The target is large ribosomal subunit protein bL17, with the sequence: MAKYQKLGRDSSARKALFRAVVTALFDKERIETTEAKAKAVQSIAEEMITLAKRGDLHARRQALAYIYDESVVTKLFNQIAPRYADRNGGYTRVIRTGVRKGDAAPMAILELV

The starting minibinder has the sequence: LPGETPQQRRDRIEDSDTRQLIGTLRRQLKGYEPGSRAARVAEKMLREAQQRMARNARRAAAQ

Computed backbone of the complex, before any changes:
């Protein structure tokens, strides 16, 4: 009980953030965040594109469970995934953009290739 | 950070994540139709994130 409490708190906040950032990425196709978060989200975003390339009902239901904006899921399956039909991986890139003034955090752009 | 306990590191990371989450959800909500499913999910996530931030601030002030 005590151990679960600690792990659940950290995991919950980070999970919610990643859902929001992935949803924003597929909506705008280009987002800015810290380099560390861009790299973490990149892995999830590429998995979502691989899922959407399958295109079946199971894949769509899985995507809808994570990406809460239905119009973004439609875009992912109908517009984004077809762009990568002949490619396996490498769907996104992280571009370093400098440091944030307040805390000097390394910043980056995460975008679709 | 130097001198930071594991708990202090976890709290700092959670606060940073929570602040970014709140900002992201507020921007998305400006574009969502009020009452839509996307808006309702984002509003729920925003409320939970704001509650977490308030709890963390009270805990820090009590130390």
């Amino acid at each position: 009980m005590a151990k679960y409490q600690k792990l659940g708190r950290d995991s919950s906040a980070r999970k919610a953030l990643f859902r929001a950032v992935v949803t924003a990425l597929f909506d705008k196709e280009r987002i800015e965040t810290t380099e560390a978060k861009a790299k973490a989200v990149q892995s999830i975003a590429e998995e979502m594109i691989t899922l959407a390339k399958r295109g079946d009902l199971h894949a769509r239901r899985q995507a809808l469970a994570y990406i809460y904006d239905e119009s973004v899921v439609t875009k992912l399956f109908n517009q984004i995934a077809p762009r990568y039909a002949d490619r396996n991986g490498g769907y996104t890139r992280v571009i370093r953009t400098g440091v944030r003034k307040g805390d000097a955090a390394p910043m980056a752009i995460l975008e679709l290739v | 950070l130097p001198g930071e306990t594991p708990q202090q590191r976890r709290d700092r990371i959670e606060d940073s994540d929570t602040r970014q989450l709140i900002g992201t959800l507020r921007r998305q909500l400006k574009g969502y139709e009020p009452g839509s499913r996307a808006a309702r999910v984002a509003e729920k996530m925003l409320r939970e994130a704001q509650q977490r931030m308030a709890r963390n601030a009270r805990r820090a002030a009590a130390q």

Every structure and binding outcome described here is a computed prediction, and none is a measurement.

The first step, R10N+Y32N, gives a binder that is predicted to bind much more weakly than the starting design. Originally, Arg10 in the binder's first helix forms a salt bridge with target Asp10, while Tyr32, in the loop between its helices, lies against target Tyr68 and Asp69 and hydrogen-bonds to the latter. Asparagine has neither the charge of one nor the ring of the other. No reliable complex emerges, and the loss cannot be assigned to either substitution.

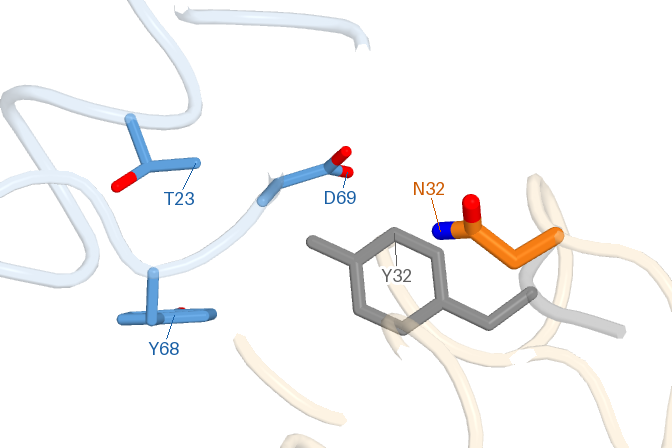
Y32N beside target Thr23, Tyr68 and Asp69, with the old side chain in gray, the new one in orange and the target's residues in blue. In every panel, a dashed line is a polar contact in that particular model; the text goes by what most predictions agree on, which may be fewer bonds.

With E14L+A38F, again made from the starting design, computed binding goes down sharply. Replacing binder Glu14 removes a like charge near target Asp10, which might be expected to help. However, Ala38 in the binder's second helix sits against target Asp69, where a large ring may not fit. The model finds no convincing placement for this variant.

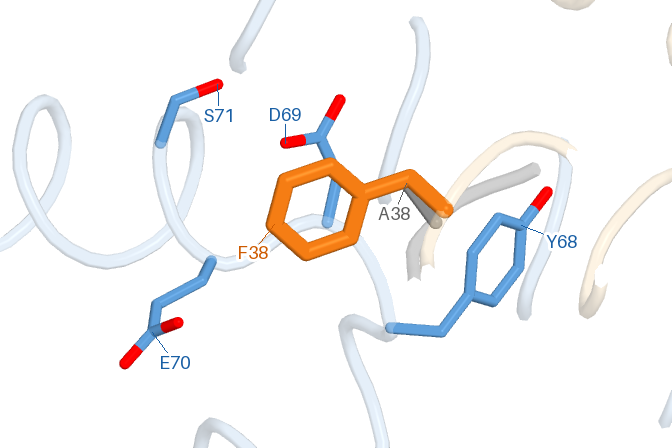
A38F with target Tyr68, Asp69, Glu70 and Ser71.

M45R on its own makes the design far less likely to bind, by the model. Met45, in the binder's second helix, rests on target Ala16 and Tyr68, and with arginine there the bound arrangement becomes uncertain. The likely cost is putting a charge on a largely nonpolar patch.

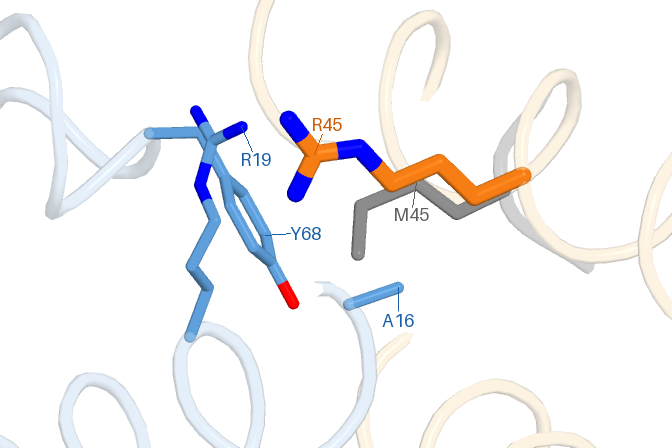
M45R with target Ala16, Arg19 and Tyr68.

Q28E is predicted to bind far worse, with no dependable pose. Gln28, in the binder's first helix, hydrogen-bonds to the backbone of target Ala20 and to Tyr68, against which it also packs. Glutamate has nearly the same shape, but it is charged and cannot donate a hydrogen bond, so the site probably needs the neutral amide.

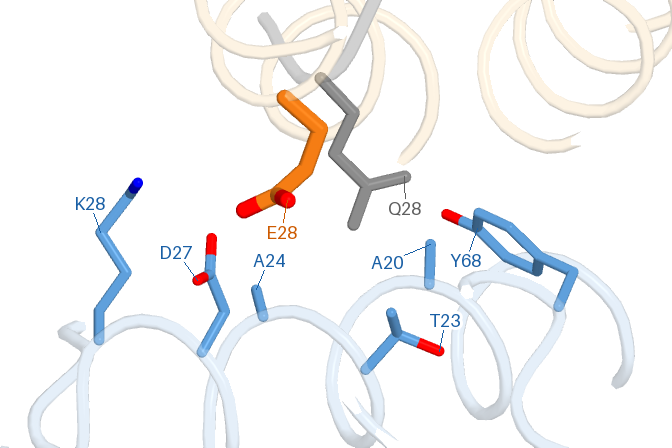
Q28E with target Ala20, Thr23, Ala24, Asp27, Lys28 and Tyr68.

The next step is I13V+D17A, and computed binding falls steeply. In the binder's first helix, Ile13 only grazes target Arg14, whereas Asp17 forms salt bridges with target Arg14 and Lys37 and touches Leu17. The variant cannot be placed with confidence. The missing carboxylate is the more plausible cause, though the pair does not isolate it.

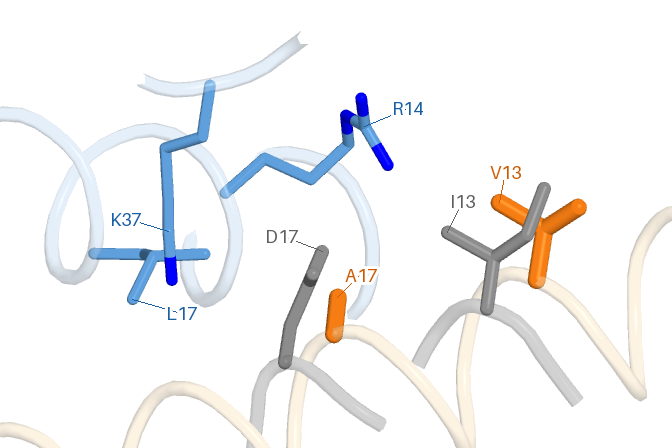
I13V+D17A with target Arg14, Leu17 and Lys37.

For A38Y, the prediction is much weaker binding. The binder's new tyrosine still lies against target Asp69, as the alanine did, so the contacts do not explain the drop. Taken with the earlier phenylalanine variant, it suggests that a bulky ring is a poor fit here.

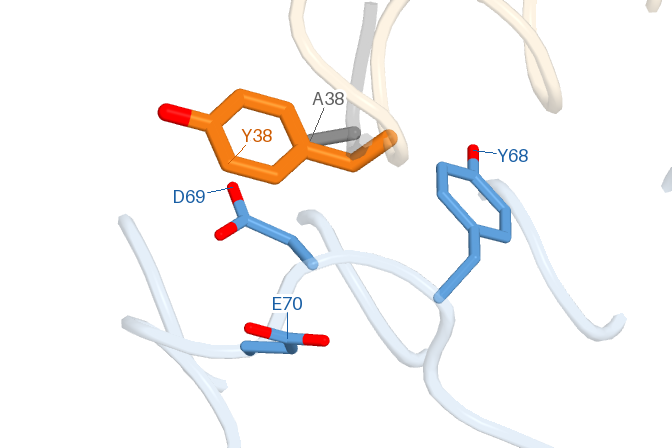
A38Y with target Tyr68, Asp69 and Glu70.

Y32H leaves the binder much less likely to bind, according to the model. Histidine in the binder's loop keeps both the hydrogen bond and the packing with target Asp69, but no longer lies against target Tyr68. That lost aromatic contact may be what matters, since the hydrogen bond alone does not preserve predicted binding.

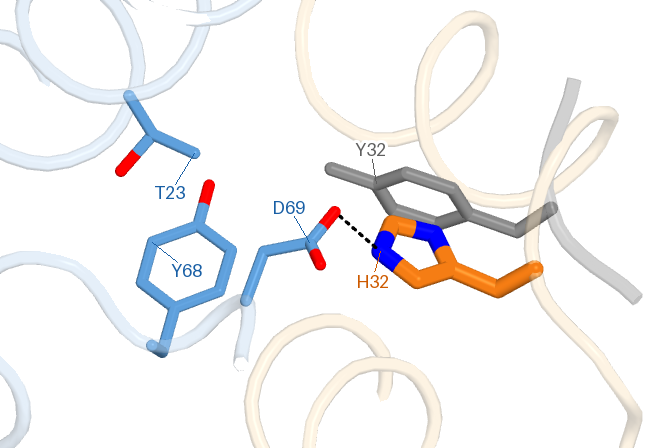
Y32H with target Thr23, Tyr68 and Asp69.

Under L21V+Y32W, computed binding again goes far down, and no trustworthy complex is found. Leu21, in the binder's first helix, covers target Ala16 and Leu17, and valine may be too short to do so. Tryptophan enlarges the loop's ring but lacks the hydroxyl that tyrosine can offer target Asp69. Either could be responsible.

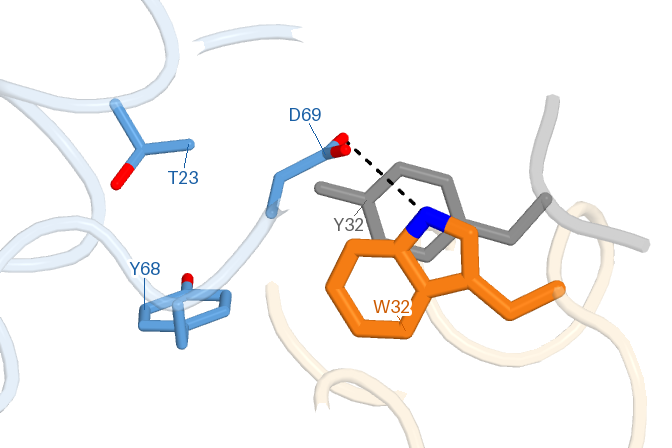
Y32W with target Thr23, Tyr68 and Asp69.

The combination Y32H+R52M is predicted to bind much worse than the starting design, and its position on the target is unresolved. Arg52, in the binder's second helix, packs against target Ala13, a contact methionine might in principle supply. Because Y32H is already costly alone, this step says little about binder position 52.

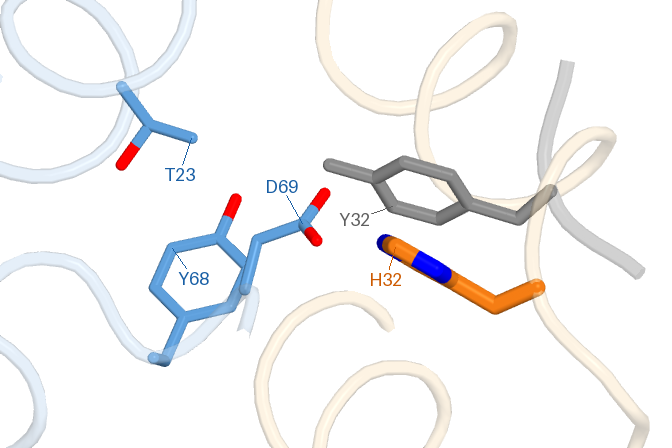
Y32H, here paired with R52M, beside target Thr23, Tyr68 and Asp69.

With D17N+L25P, the model rates binding as far less likely and settles on no clear pose. Asparagine removes the charge that pairs binder Asp17 with target Arg14 and Lys37. Binder Leu25 only brushes target Ala20 and Tyr68, but a proline within the first helix could distort it. The two effects cannot be separated.

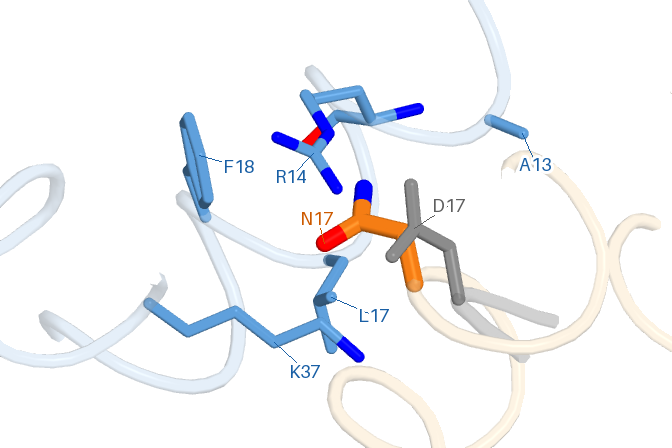
D17N, laid onto the earlier design's pose, with target Ala13, Arg14, Leu17, Phe18 and Lys37.

R37L is predicted to bind more weakly, though the loss is smaller than those before it. Arg37, in the binder's second helix, has only a glancing contact with target Tyr68, and leucine makes no lasting contact at all. The arginine may help through its reach, or through attraction to the acidic residues following target Tyr68.

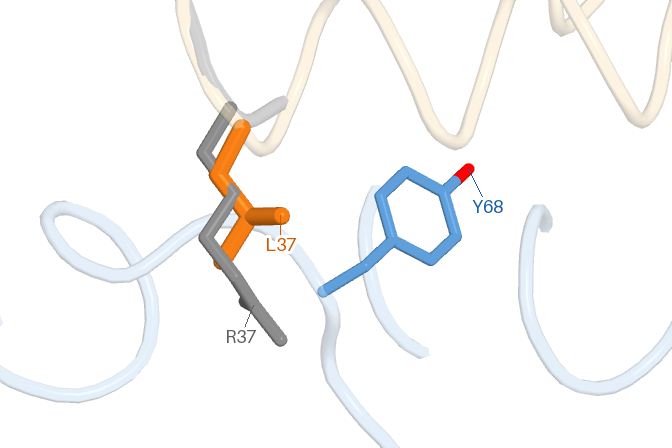
R37L with target Tyr68.

After R10T+Q20Y, computed binding is essentially unchanged, and the starting design remains the best design so far. The binder's Thr10 gives up the salt bridge to target Asp10. Its Tyr20 still rests on target Leu17, but loses the hydrogen bonds that Gln20 makes to target Thr33 and Lys37. Meanwhile, binder Arg12 gains a salt bridge with target Asp103. The lost contacts are therefore either dispensable or compensated.

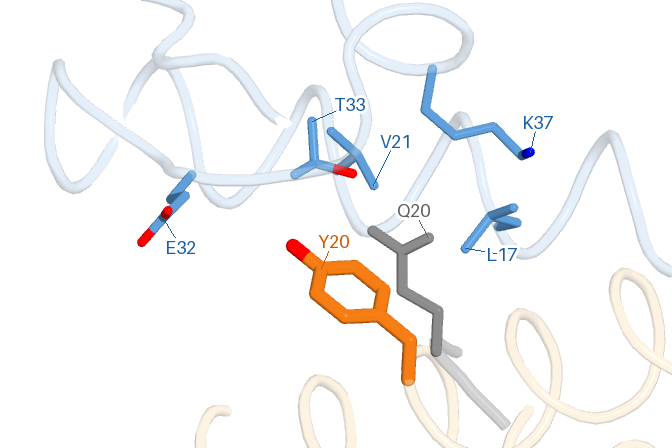
Q20Y with target Leu17, Val21, Glu32, Thr33 and Lys37.

The single substitution L21M sends computed binding sharply down. Methionine covers target Ala16 and Leu17 as leucine does, but the contacts around it shift. Binder Gln20 stops packing on target Leu17, and binder Arg52 leaves target Ala13. New contacts from binder Arg12, Ser16 and Asp17, to target Asp103, Arg100 and Lys37 respectively, do not make up for it. Leucine's shape may set how the helix sits.

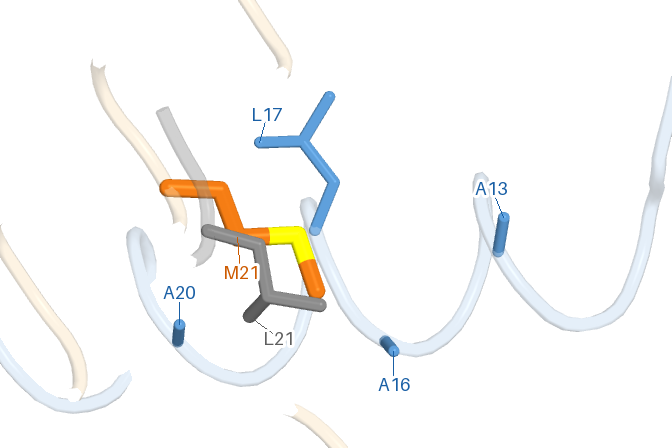
L21M with target Ala13, Ala16, Leu17 and Ala20.

I13L+L21F is far less likely to bind, by the model, and yields no credible complex. Binder Ile13 is marginal to the interface, so suspicion falls on phenylalanine, which may be too large for the place Leu21 occupies over target Ala16 and Leu17. The pairing leaves this unproven.

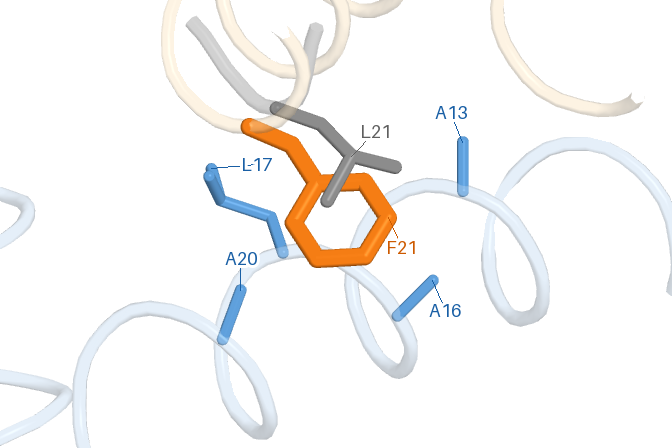
L21F, laid onto the earlier design's pose, with target Ala13, Ala16, Leu17 and Ala20.

With S16D+A38P, the binder is predicted to bind more tightly, and this becomes the best design so far, from which the next step is made. In the binder's first helix, Ser16 hydrogen-bonds to target Lys37, whereas Asp16 forms salt bridges with both Lys37 and Arg100. Binder Pro38 keeps alanine's contact with target Asp69, and proline is compact and often tolerated near the start of a helix. Charge pairing is an attractive explanation, but neither substitution is tested alone.

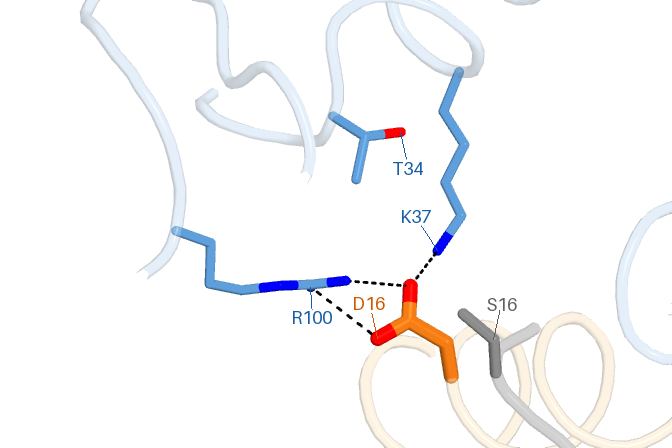
S16D with target Thr34, Lys37 and Arg100.

Adding L21I makes computed binding go down a long way. Isoleucine keeps contact with target Leu17 but trades target Ala16 for Val21, and binder Pro38 comes away from target Asp69. Binder Arg12 gains a salt bridge to target Asp103, and binder Leu25 settles on target Ala20, without offsetting the loss. As with methionine, a differently shaped side chain seems to reseat the binder.

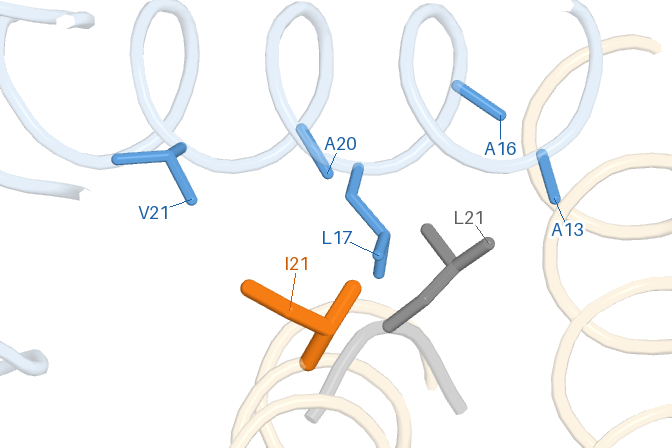
L21I with target Ala13, Ala16, Leu17, Ala20 and Val21.

E14Y+Q28I is predicted to bind far worse than the best design so far, with no secure pose. Binder Glu14 now scarcely reaches target Ala13, while binder Gln28 still hydrogen-bonds to target Tyr68 and the Ala20 backbone. Isoleucine's side chain can form no such bonds. This agrees with Q28E, although the new tyrosine may contribute.

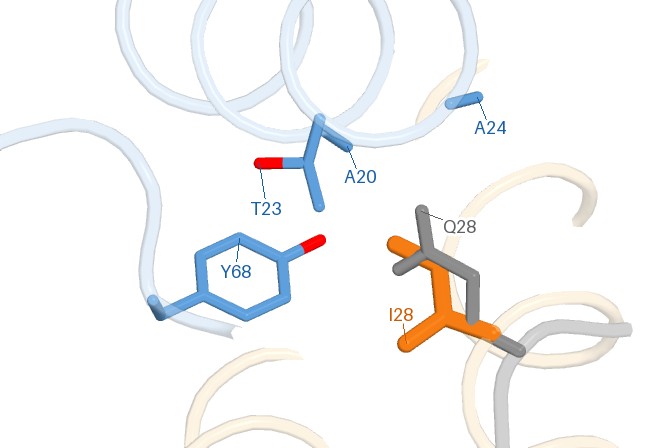
Q28I, laid onto the earlier design's pose, with target Ala20, Thr23, Ala24 and Tyr68.

For D16N+Q20L, the model predicts much weaker binding. Binder Asn16 exchanges the salt bridges to target Lys37 and Arg100 for a hydrogen bond to target Asp103. Binder Leu20 stays on target Leu17 but loses glutamine's hydrogen bonds, and binder Asp17 parts from target Arg14. Since the earlier Q20Y variant sheds those hydrogen bonds without a net penalty, the lost charge is the likelier cause.

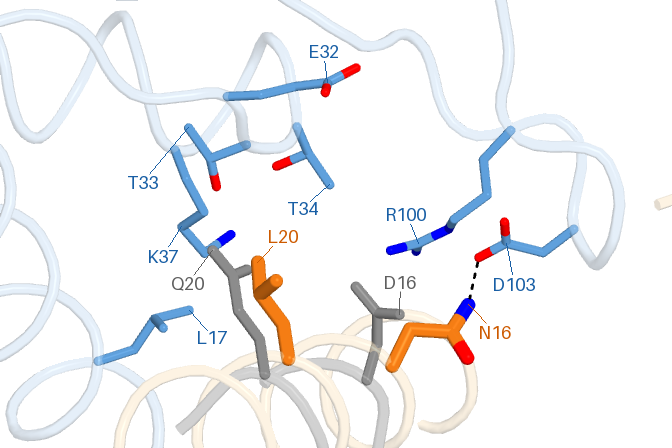
D16N+Q20L with target Leu17, Glu32, Thr33, Thr34, Lys37, Arg100 and Asp103.

With T18D, computed binding goes up, and the substitution is kept. Both threonine and aspartate at this position in the binder's first helix make only slight contact with target Ala13, and binder Gln20 loses its hydrogen bond to target Lys37. The contacts thus do not explain the gain. Longer-range attraction to this basic region of the target is one possibility.

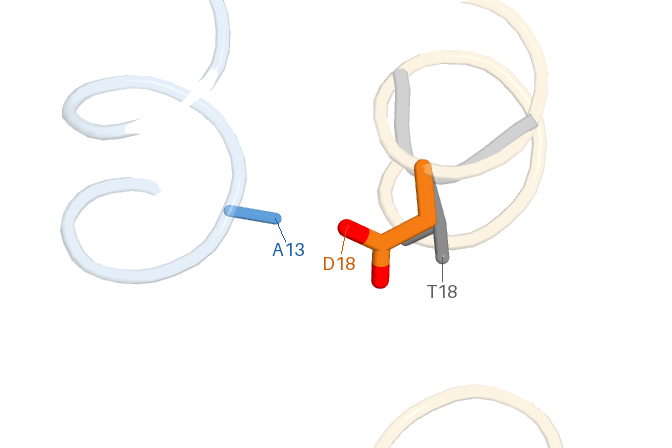
T18D with target Ala13.

The best design overall carries S16D+T18D+A38P. It is predicted to bind far better than the starting design, with a confidently modelled interface, and has the sequence: LPGETPQQRRDRIEDDDDRQLIGTLRRQLKGYEPGSRPARVAEKMLREAQQRMARNARRAAAQ

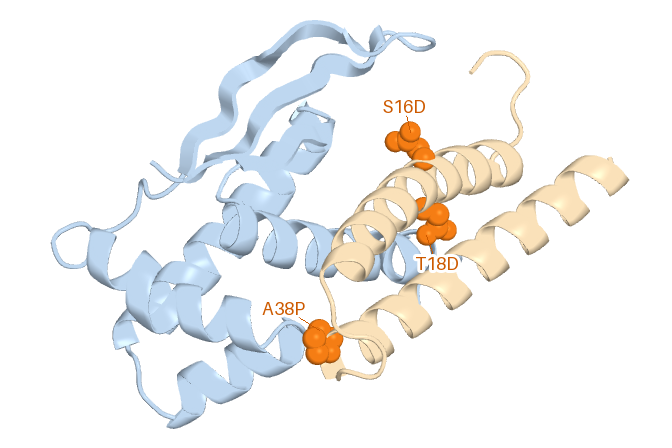
The final complex, with the target in pale blue, the binder in pale orange and the side chains that differ from the start as orange spheres.

Against this target, the predictions favor an acidic patch beside a closely fitted, mostly nonpolar core. The patch consists of binder Asp16 and Asp17, facing target Arg14, Lys37 and Arg100, with Asp18 helping for reasons that remain unclear. In the core, the favored binder residues are leucine at 21 over target Ala16 and Leu17, and methionine at 45 over target Ala16 and Tyr68, with Thr24 and Val41 adding packing that no step tests. Around target Tyr68 and Asp69, the model prefers a neutral amide at binder position 28, tyrosine at 32, arginine at 37 and a compact residue at 38. In the final design, binder Arg37 hydrogen-bonds to the backbone of target Tyr68 and packs on Glu70, while binder Arg52 reaches target Ser12 and Ala13. Binder positions 10 and 20 appear more tolerant, on the evidence of one paired change. The predictions argue against neutralizing the aspartates at binder positions 16 and 17, putting a charge at 28 or 45, placing an aromatic ring at 38, or replacing Leu21 or Tyr32, even with close chemical relatives.